# Designing a minibinder against ribosome-binding factor A

The target, ribosome-binding factor A from a gammaproteobacterium: MLTNKYSFKRSDRIADLIFREISNLVQTQVKDPRLENTVITKVEMSDNMKIAKIFYRNLITSSDQADLEKGFKKASGFLRSSLARNLSLKRVPSLIFIYDELNIYD

The starting design, a 78-residue minibinder: MSERERLKIILKKAEEVLKNIQKLSPREAADKFLSVVGEYEEEVRRLFKKIIEENNYKRDHIIQNIGAFEKFLRNLIQ

Folding the sequences together gives this model.
């Protein structure tokens, strides 16, 4: 699993860069009301680094999850294009937005 | 005190954590931020605590979490 170990380290670094940039874009550039009260919770890269899984959560419990999904689907092209431009990536991953089902009650 | 005034005070405290974040260890930054979030609402504090823990207290992630919380408060204040 040597390639897997090495890929984890590089993929973690890329995931952190994407996390920082996507979080900033959602906070400052995305004006969709459906996304106003969201937070990016984590980013995971696929093993081949062709897909970035962008996990999100609403900060208020009354938000409609279907509206959140529609909001991120609408913003996806803008976010991917902005990511490519701002990080100067030669190969930009496809973005998949996933509602994070965090258990905050233990 | 009005709810709007309360939220402005909490927002200022979040801004202070972010302003001083390079002087804090990642754990200190998390603890101070989570204390501020708890002044707003415990359920939201639990959410951010879980997010920070899942990201292993990475400073760059905490910085973005503070930004997200600040934006959320600004939307409530307006």

The site spans a helix of the target carrying Asp16, Phe19, Arg20, Ser23 and Gln27, neighbouring strands carrying Val39, Thr41, Lys42 and Arg57, and loops around Leu59 and from Asp100 to Asp106. The binder's helix 3 lies along the strands and the C-terminal loop, while its helix 4 runs from the target helix towards Leu59.

All structures and binding effects here are computed, not measured. Each trial is compared with the baseline, the best design up to that point.

## The central faces of helices 3 and 4

Trial 1 puts glutamine in place of the binder's Ala68, a substitution that does not appreciably alter predicted affinity. Alanine rests against the target's Val39. Glutamine keeps that contact, reaches Gln27 and forms a hydrogen bond to Ser23. Nearby, however, the binder's Gln64 loses its contact with Arg20 and its backbone hydrogen bond to Gln27, and Lys71 loses its bond to the target's Val26 backbone. The gains and losses plausibly cancel, and the starting design remains the baseline.

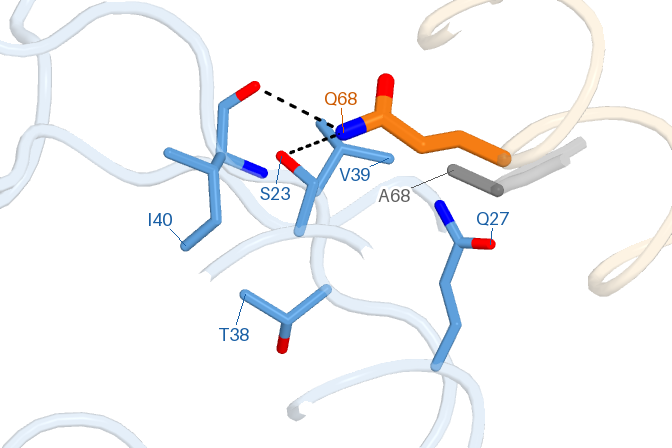
Glutamine in place of Ala68 near the target's Ser23, Gln27 and Val39, with the old side chain in gray, the new one in orange and target residues in blue. In every panel, a dashed line is a polar contact in that particular model; only those that persist from model to model count as bonds in the text.

Trial 2, phenylalanine in place of Leu47, comes back with predicted affinity sharply down. This helix 3 leucine fits among the target's Arg57, Leu59 and Ile104. The variant cannot be placed on the target with confidence, so there are no new contacts to read. A rigid ring may fit poorly where a branched aliphatic side chain sits, and Leu47 stays.

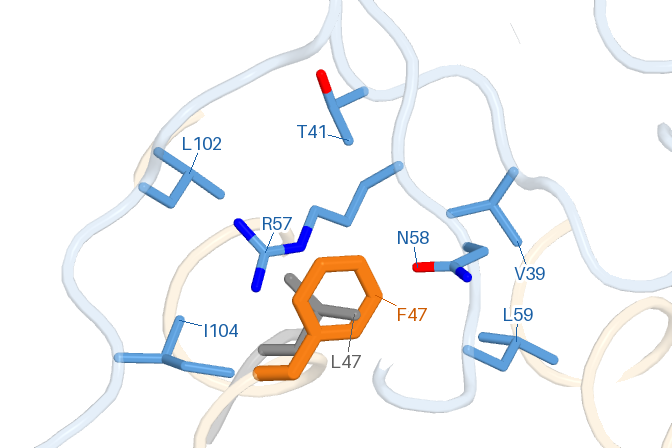
Phenylalanine in place of Leu47, with the target's Arg57, Leu59 and Ile104.

Trial 3 combines tyrosine in place of His61 with glycine in place of Lys71, and the model reports improved binding. Histidine, early in helix 4, hydrogen-bonds to the target's Asp16 and leans on Phe19. Tyrosine does both and also lies against Asp16, which suits a site where a carboxylate sits beside an aromatic ring. Glycine gives up the lysine's hydrogen bonds to the target backbone at Val26 and Gln27 and makes no lasting contact. The tyrosine is the easier explanation, but the two effects cannot be separated. Both substitutions enter the baseline.

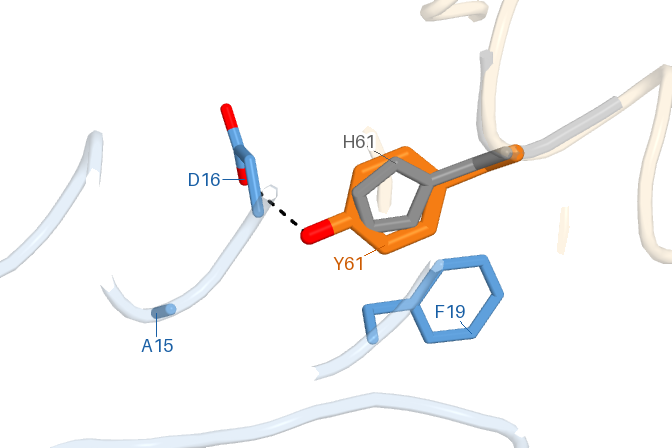
Tyrosine in place of His61, beside the target's Ala15, Asp16 and Phe19.

Trial 4 has serine in place of Ile51 and tryptophan in place of Gln64, and with these present, predicted binding falls steeply. The binder's Ile51 covers the target's Thr41, while Gln64 lies along Phe19, Arg20 and Ser23. No reliable bound arrangement emerges for the variant. Serine removes nonpolar surface from one helix and tryptophan adds considerable bulk to the other, so either could be responsible. Neither is kept.

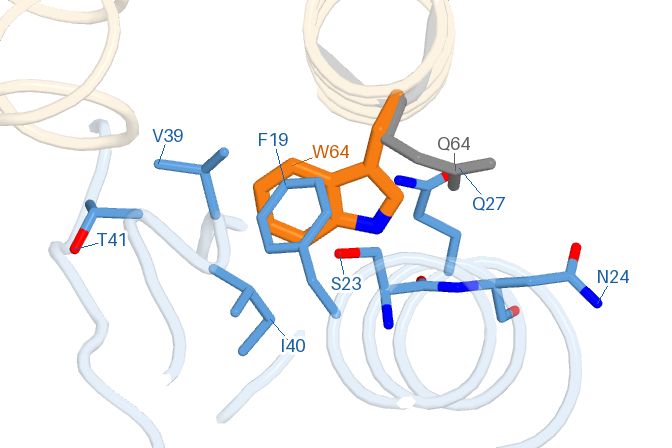
Tryptophan in place of Gln64, with the variant laid onto the earlier design's pose near the target's Phe19, Ser23 and Gln27.

## Along helix 3 and into the start of helix 4

Trial 5 places tyrosine where Leu47 stands, and set against the baseline, this variant is a weaker predicted binder. In the baseline, the leucine touches the target's Arg57 and Ile104. Tyrosine retains both, adds Leu59 and Leu102, and hydrogen-bonds to Arg57, so the contacts alone do not explain the loss. Since both aromatic residues do worse than leucine, the ring probably carries a steric cost, which the hydroxyl's bond may partly repay. Leucine is retained.

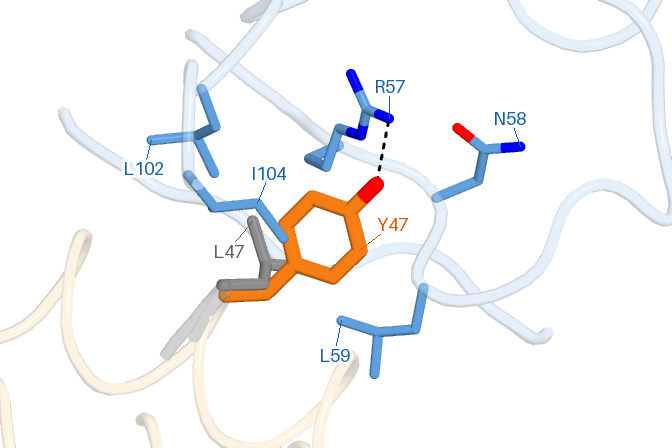
Tyrosine in place of Leu47, among the target's Arg57, Leu59, Leu102 and Ile104.

In trial 6, methionine in place of Arg46 together with aspartate in place of Glu54 is predicted to be neutral for binding. Methionine lies against the target's Ile104 and Tyr105 just as arginine does, suggesting that a long, flexible chain matters more here than charge. The binder's Glu54 sits close to the like-charged Asp100, whereas the shorter aspartate only grazes Leu102. Opposing effects could be hidden within the pair, and the baseline is unchanged.

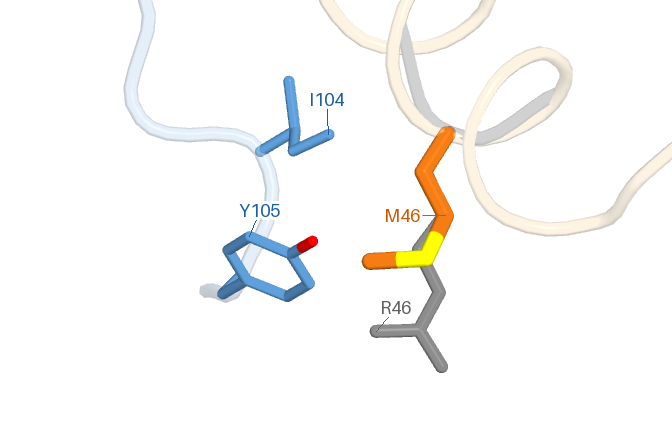
Methionine in place of Arg46, next to the target's Ile104 and Tyr105.

Trial 7, phenylalanine in place of Tyr61, greatly decreases the binder's predicted affinity. The ring still meets the target's Asp16 and Phe19, but the hydrogen bond to Asp16 is gone. Further along helix 4, Ala68 exchanges its Val39 contact for a backbone hydrogen bond to Gln27. Because only a hydroxyl has been removed, this is good evidence that the target's carboxylate needs a hydrogen-bonding partner, which both histidine and tyrosine provide. Tyr61 stays.

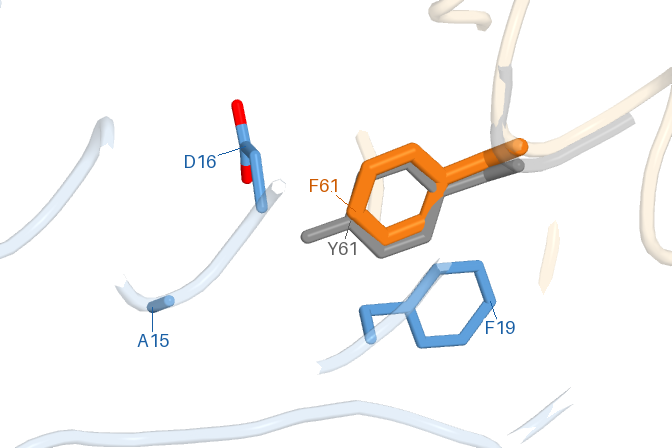
Phenylalanine in place of Tyr61, with the target's Asp16 and Phe19.

For trial 8, leucine in place of Ile51, the computed affinity is marked far down. The isoleucine's contact with the target's Thr41 looks modest, yet with its isomer the complex is no longer convincingly predicted. The two residues are similar in size and hydrophobicity, so the likely difference is shape, with isoleucine branching closer to the backbone. This also makes the serine a credible contributor in trial 4, without clearing the tryptophan. Ile51 is kept.

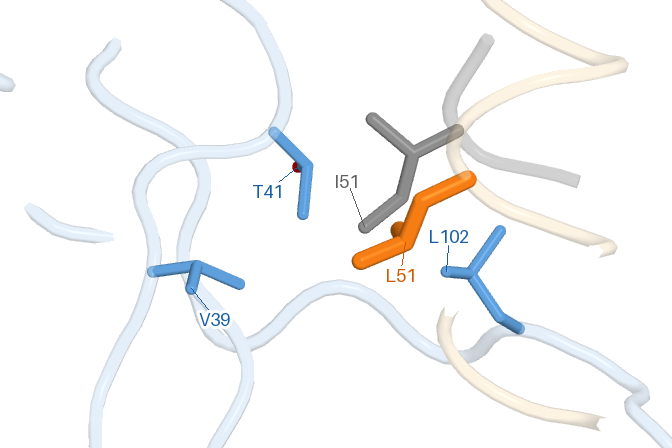
Leucine in place of Ile51, near the target's Val39, Thr41 and Leu102.

Trial 9 tests serine in place of Asn55, and the model indicates impaired binding. From the end of helix 3, asparagine hydrogen-bonds to the backbone of the target's Thr41. Serine makes no persistent contact with the target. It is polar too, but presumably too short to reach the strand, and the baseline keeps its asparagine.

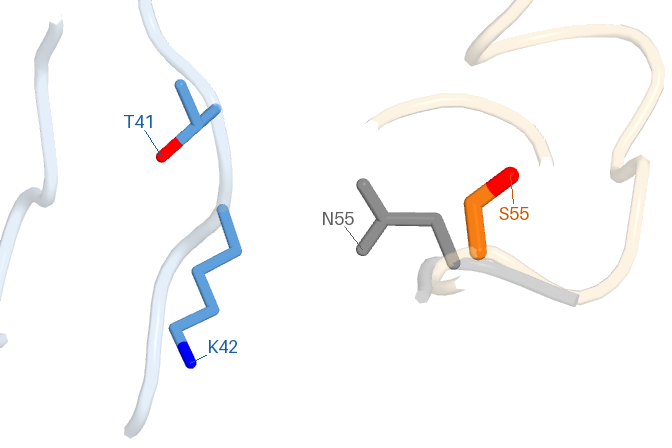
Serine in place of Asn55, opposite the target's Thr41 and Lys42.

In trial 10, with isoleucine in place of Arg46, predicted binding falls. Isoleucine still touches the target's Ile104 but no longer meets Tyr105. Added contacts from the binder's Leu47 to Leu59 and from Lys50 to Ile104 do not make up the difference. Arginine and methionine both span Ile104 and Tyr105, so reach seems to be what the shorter, branched residue lacks. Arg46 remains.

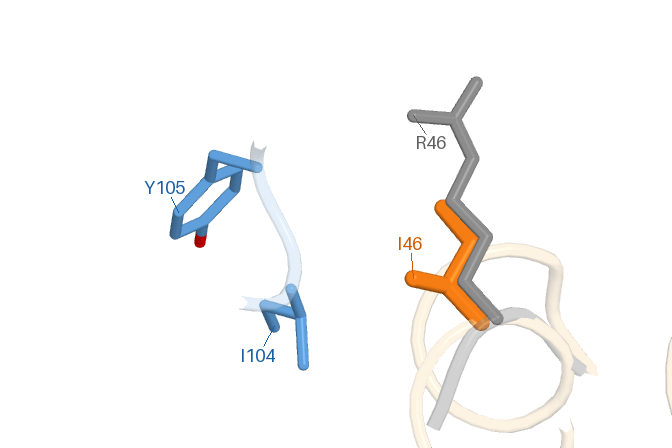
Isoleucine in place of Arg46, with the target's Ile104 and Tyr105.

## The polar rim and the length of helix 4

Trial 11 brings lysine in place of Glu43 and glutamate in place of Lys58, giving a much weaker predicted binder than the baseline. The binder's Glu43 lies against the target's Tyr105 and hydrogen-bonds to it, whereas lysine touches only Ile104. Lys58, in the loop between the two helices, forms a salt bridge with the target's Asp16, and glutamate there finds no stable partner. The two charge reversals remove polar links at opposite ends of the interface, and their shares of the loss are unknown. Both are discarded.

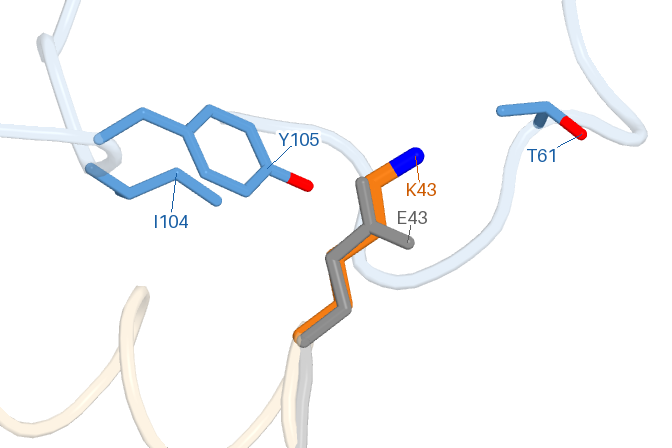
Lysine in place of Glu43, near the target's Thr61, Ile104 and Tyr105.

Applied alone in trial 12, lysine in place of Gln64 is predicted to be strongly detrimental. Lysine keeps the glutamine's contacts with the target's Phe19, Arg20 and Ser23, as well as the backbone hydrogen bond to Gln27, so lost contacts do not account for the result. One possibility is that a positive charge is poorly accommodated against Phe19 and so near Arg20. The neutral glutamine stays.

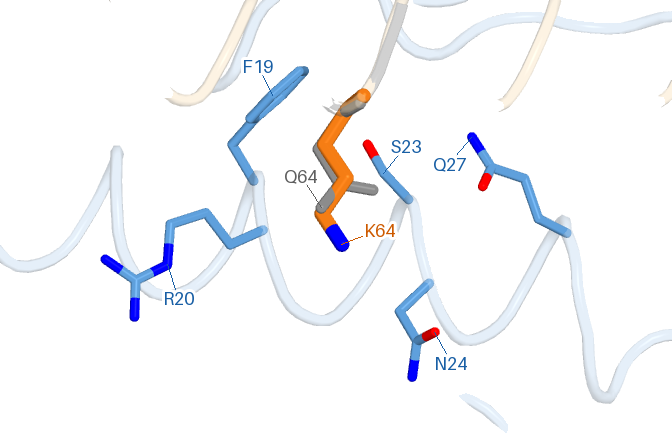
Lysine in place of Gln64, along the target's Phe19, Arg20, Ser23 and Gln27.

Trial 13 pairs asparagine in place of Glu43 with arginine in place of Ala68, and leaves predicted affinity essentially unaltered. Asparagine preserves the contact and hydrogen bond with the target's Tyr105 and also touches Ile104, suggesting that this position can do without a negative charge. Arginine keeps alanine's Val39 contact and extends to hydrogen-bond with the target backbone at Glu36 and Thr38. As in trial 1, new polar bonds from position 68 come with no net gain, although here a second substitution clouds the reading. The baseline stands.

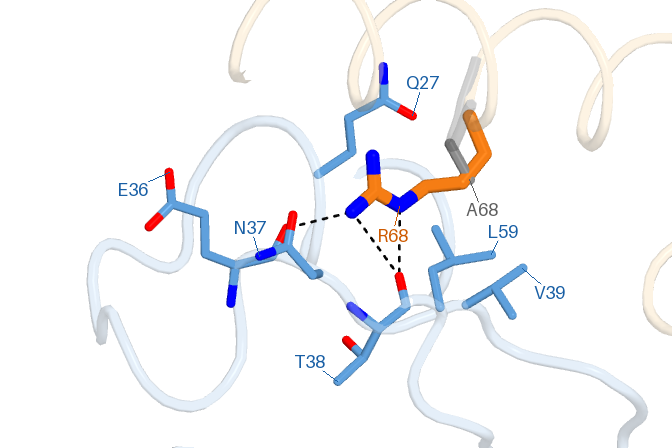
Arginine in place of Ala68, near the target's Glu36, Thr38 and Val39.

Trial 14, arginine in place of Glu54, returns with predicted affinity up. The glutamate sits near the target's Asp100, acid against acid. Arginine turns that into a salt bridge and lays its long chain against Lys42 and Leu102. Elsewhere, the binder's Lys50 gains a contact with Ile104, and Ile51 gains one with Val39. The arginine is itself close to the positive Lys42, but the pairing with Asp100 and the added packing apparently outweigh that repulsion. Arg54 joins the baseline.

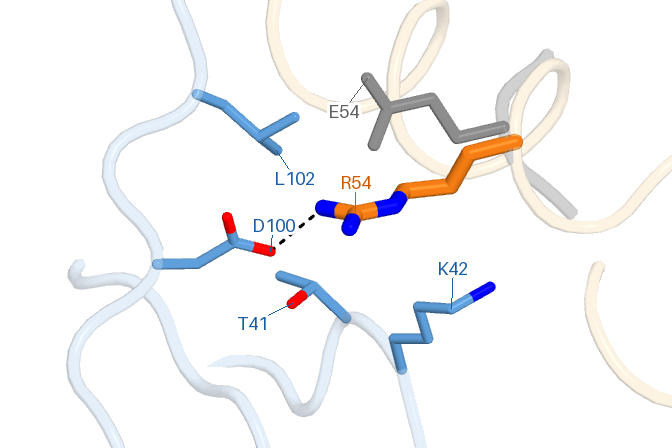
Arginine in place of Glu54, among the target's Lys42, Asp100 and Leu102.

Trial 15 introduces leucine in place of Lys50 and glutamate in place of Tyr61, for which the model predicts severely impaired binding. Leucine retains the lysine's contacts with the target's Leu102 and Ile104 but cannot form its salt bridge with Asp106. Glutamate still touches Phe19, yet presents a negative charge to Asp16 where tyrosine offers a hydrogen bond. Trial 7 makes position 61 a strong suspect, though the lost salt bridge may also contribute. Neither substitution is carried forward.

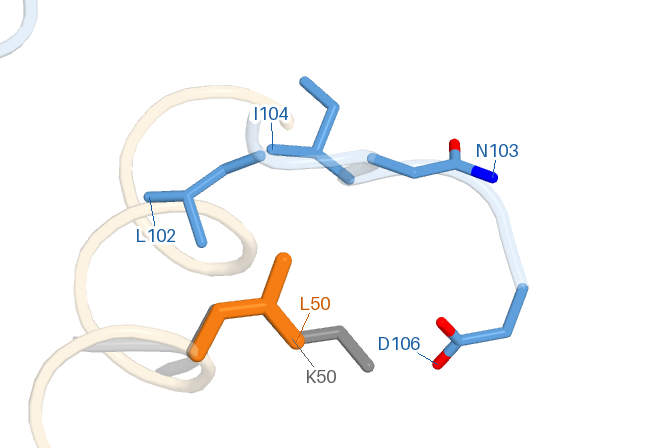
Leucine in place of Lys50, beside the target's Leu102, Ile104 and Asp106.

Trial 16 uses threonine in place of Gly67 and isoleucine in place of Phe72, and with both present, computed binding falls. Glycine only brushes the target's Gln27, and threonine establishes no lasting contact. Phenylalanine spans the target's Asn37, Leu59 and Ile60, while the smaller isoleucine misses Ile60. The binder's Leu76 picks up that contact, but the hydrogen bonds from Gln64 to Gln27 and from Asn75 to the Glu36 backbone disappear. Helix 4 may be settling differently, through either substitution, and the baseline is retained.

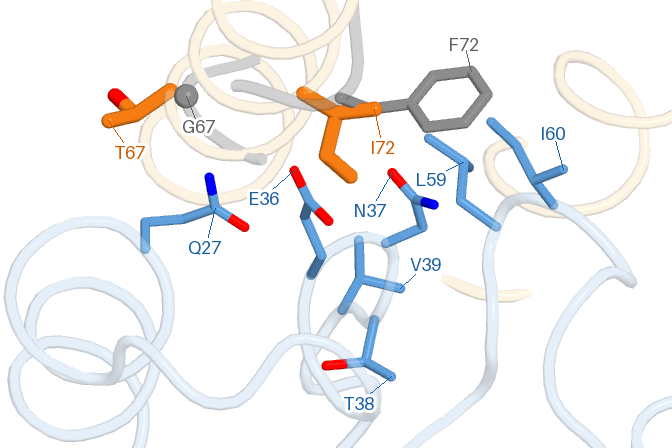
Isoleucine in place of Phe72 and threonine in place of Gly67, with the target's Gln27, Asn37, Leu59 and Ile60.

## The complete interface

The best design overall is that of trial 14, carrying Arg54, Tyr61 and Gly71. It is predicted to bind better than the starting design, and its interface is modelled with confidence.

Its sequence: MSERERLKIILKKAEEVLKNIQKLSPREAADKFLSVVGEYEEEVRRLFKKIIERNNYKRDYIIQNIGAFEGFLRNLIQ

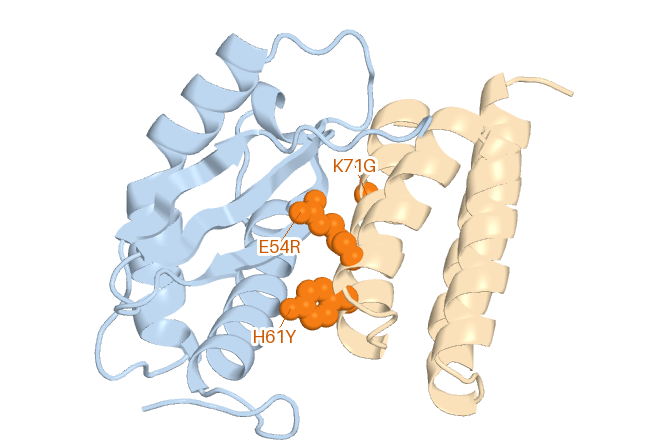
The whole final complex, with the target in pale blue, the binder in pale orange and the side chains that differ from the start as orange spheres.

## What this target wants from a binder

The predictions favor a closely fitted nonpolar centre on the binder's helix 3, with leucine at 47 against the target's Arg57 and Ile104, and isoleucine at 51 against Val39 and Thr41. Aromatic rings at 47 are disfavored, as is even the swap to leucine at 51. Position 46 appears to need a long side chain that reaches Tyr105, and position 55 an asparagine that reaches the Thr41 backbone.

On helix 4, they favor a ring at 61 that can cover Phe19 while donating a hydrogen bond to Asp16, and glutamine over lysine at 64. Phenylalanine at 72 is worth keeping, though its replacement is only tested in a pair. Position 68 accepts longer polar residues without evident benefit, and the design can manage without the lysine at 71.

Around the rim, the predictions favor positive residues facing the target's aspartates. The clearest case is Arg54 opposite Asp100. Lys50 opposite Asp106, Lys58 opposite Asp16 and a hydrogen-bonding partner for Tyr105 at 43 are supported only by paired substitutions. Acidic side chains near Asp16 or Asp100 are best avoided, and extra contacts should not be taken as a sign of better predicted binding when shape or charge is mismatched.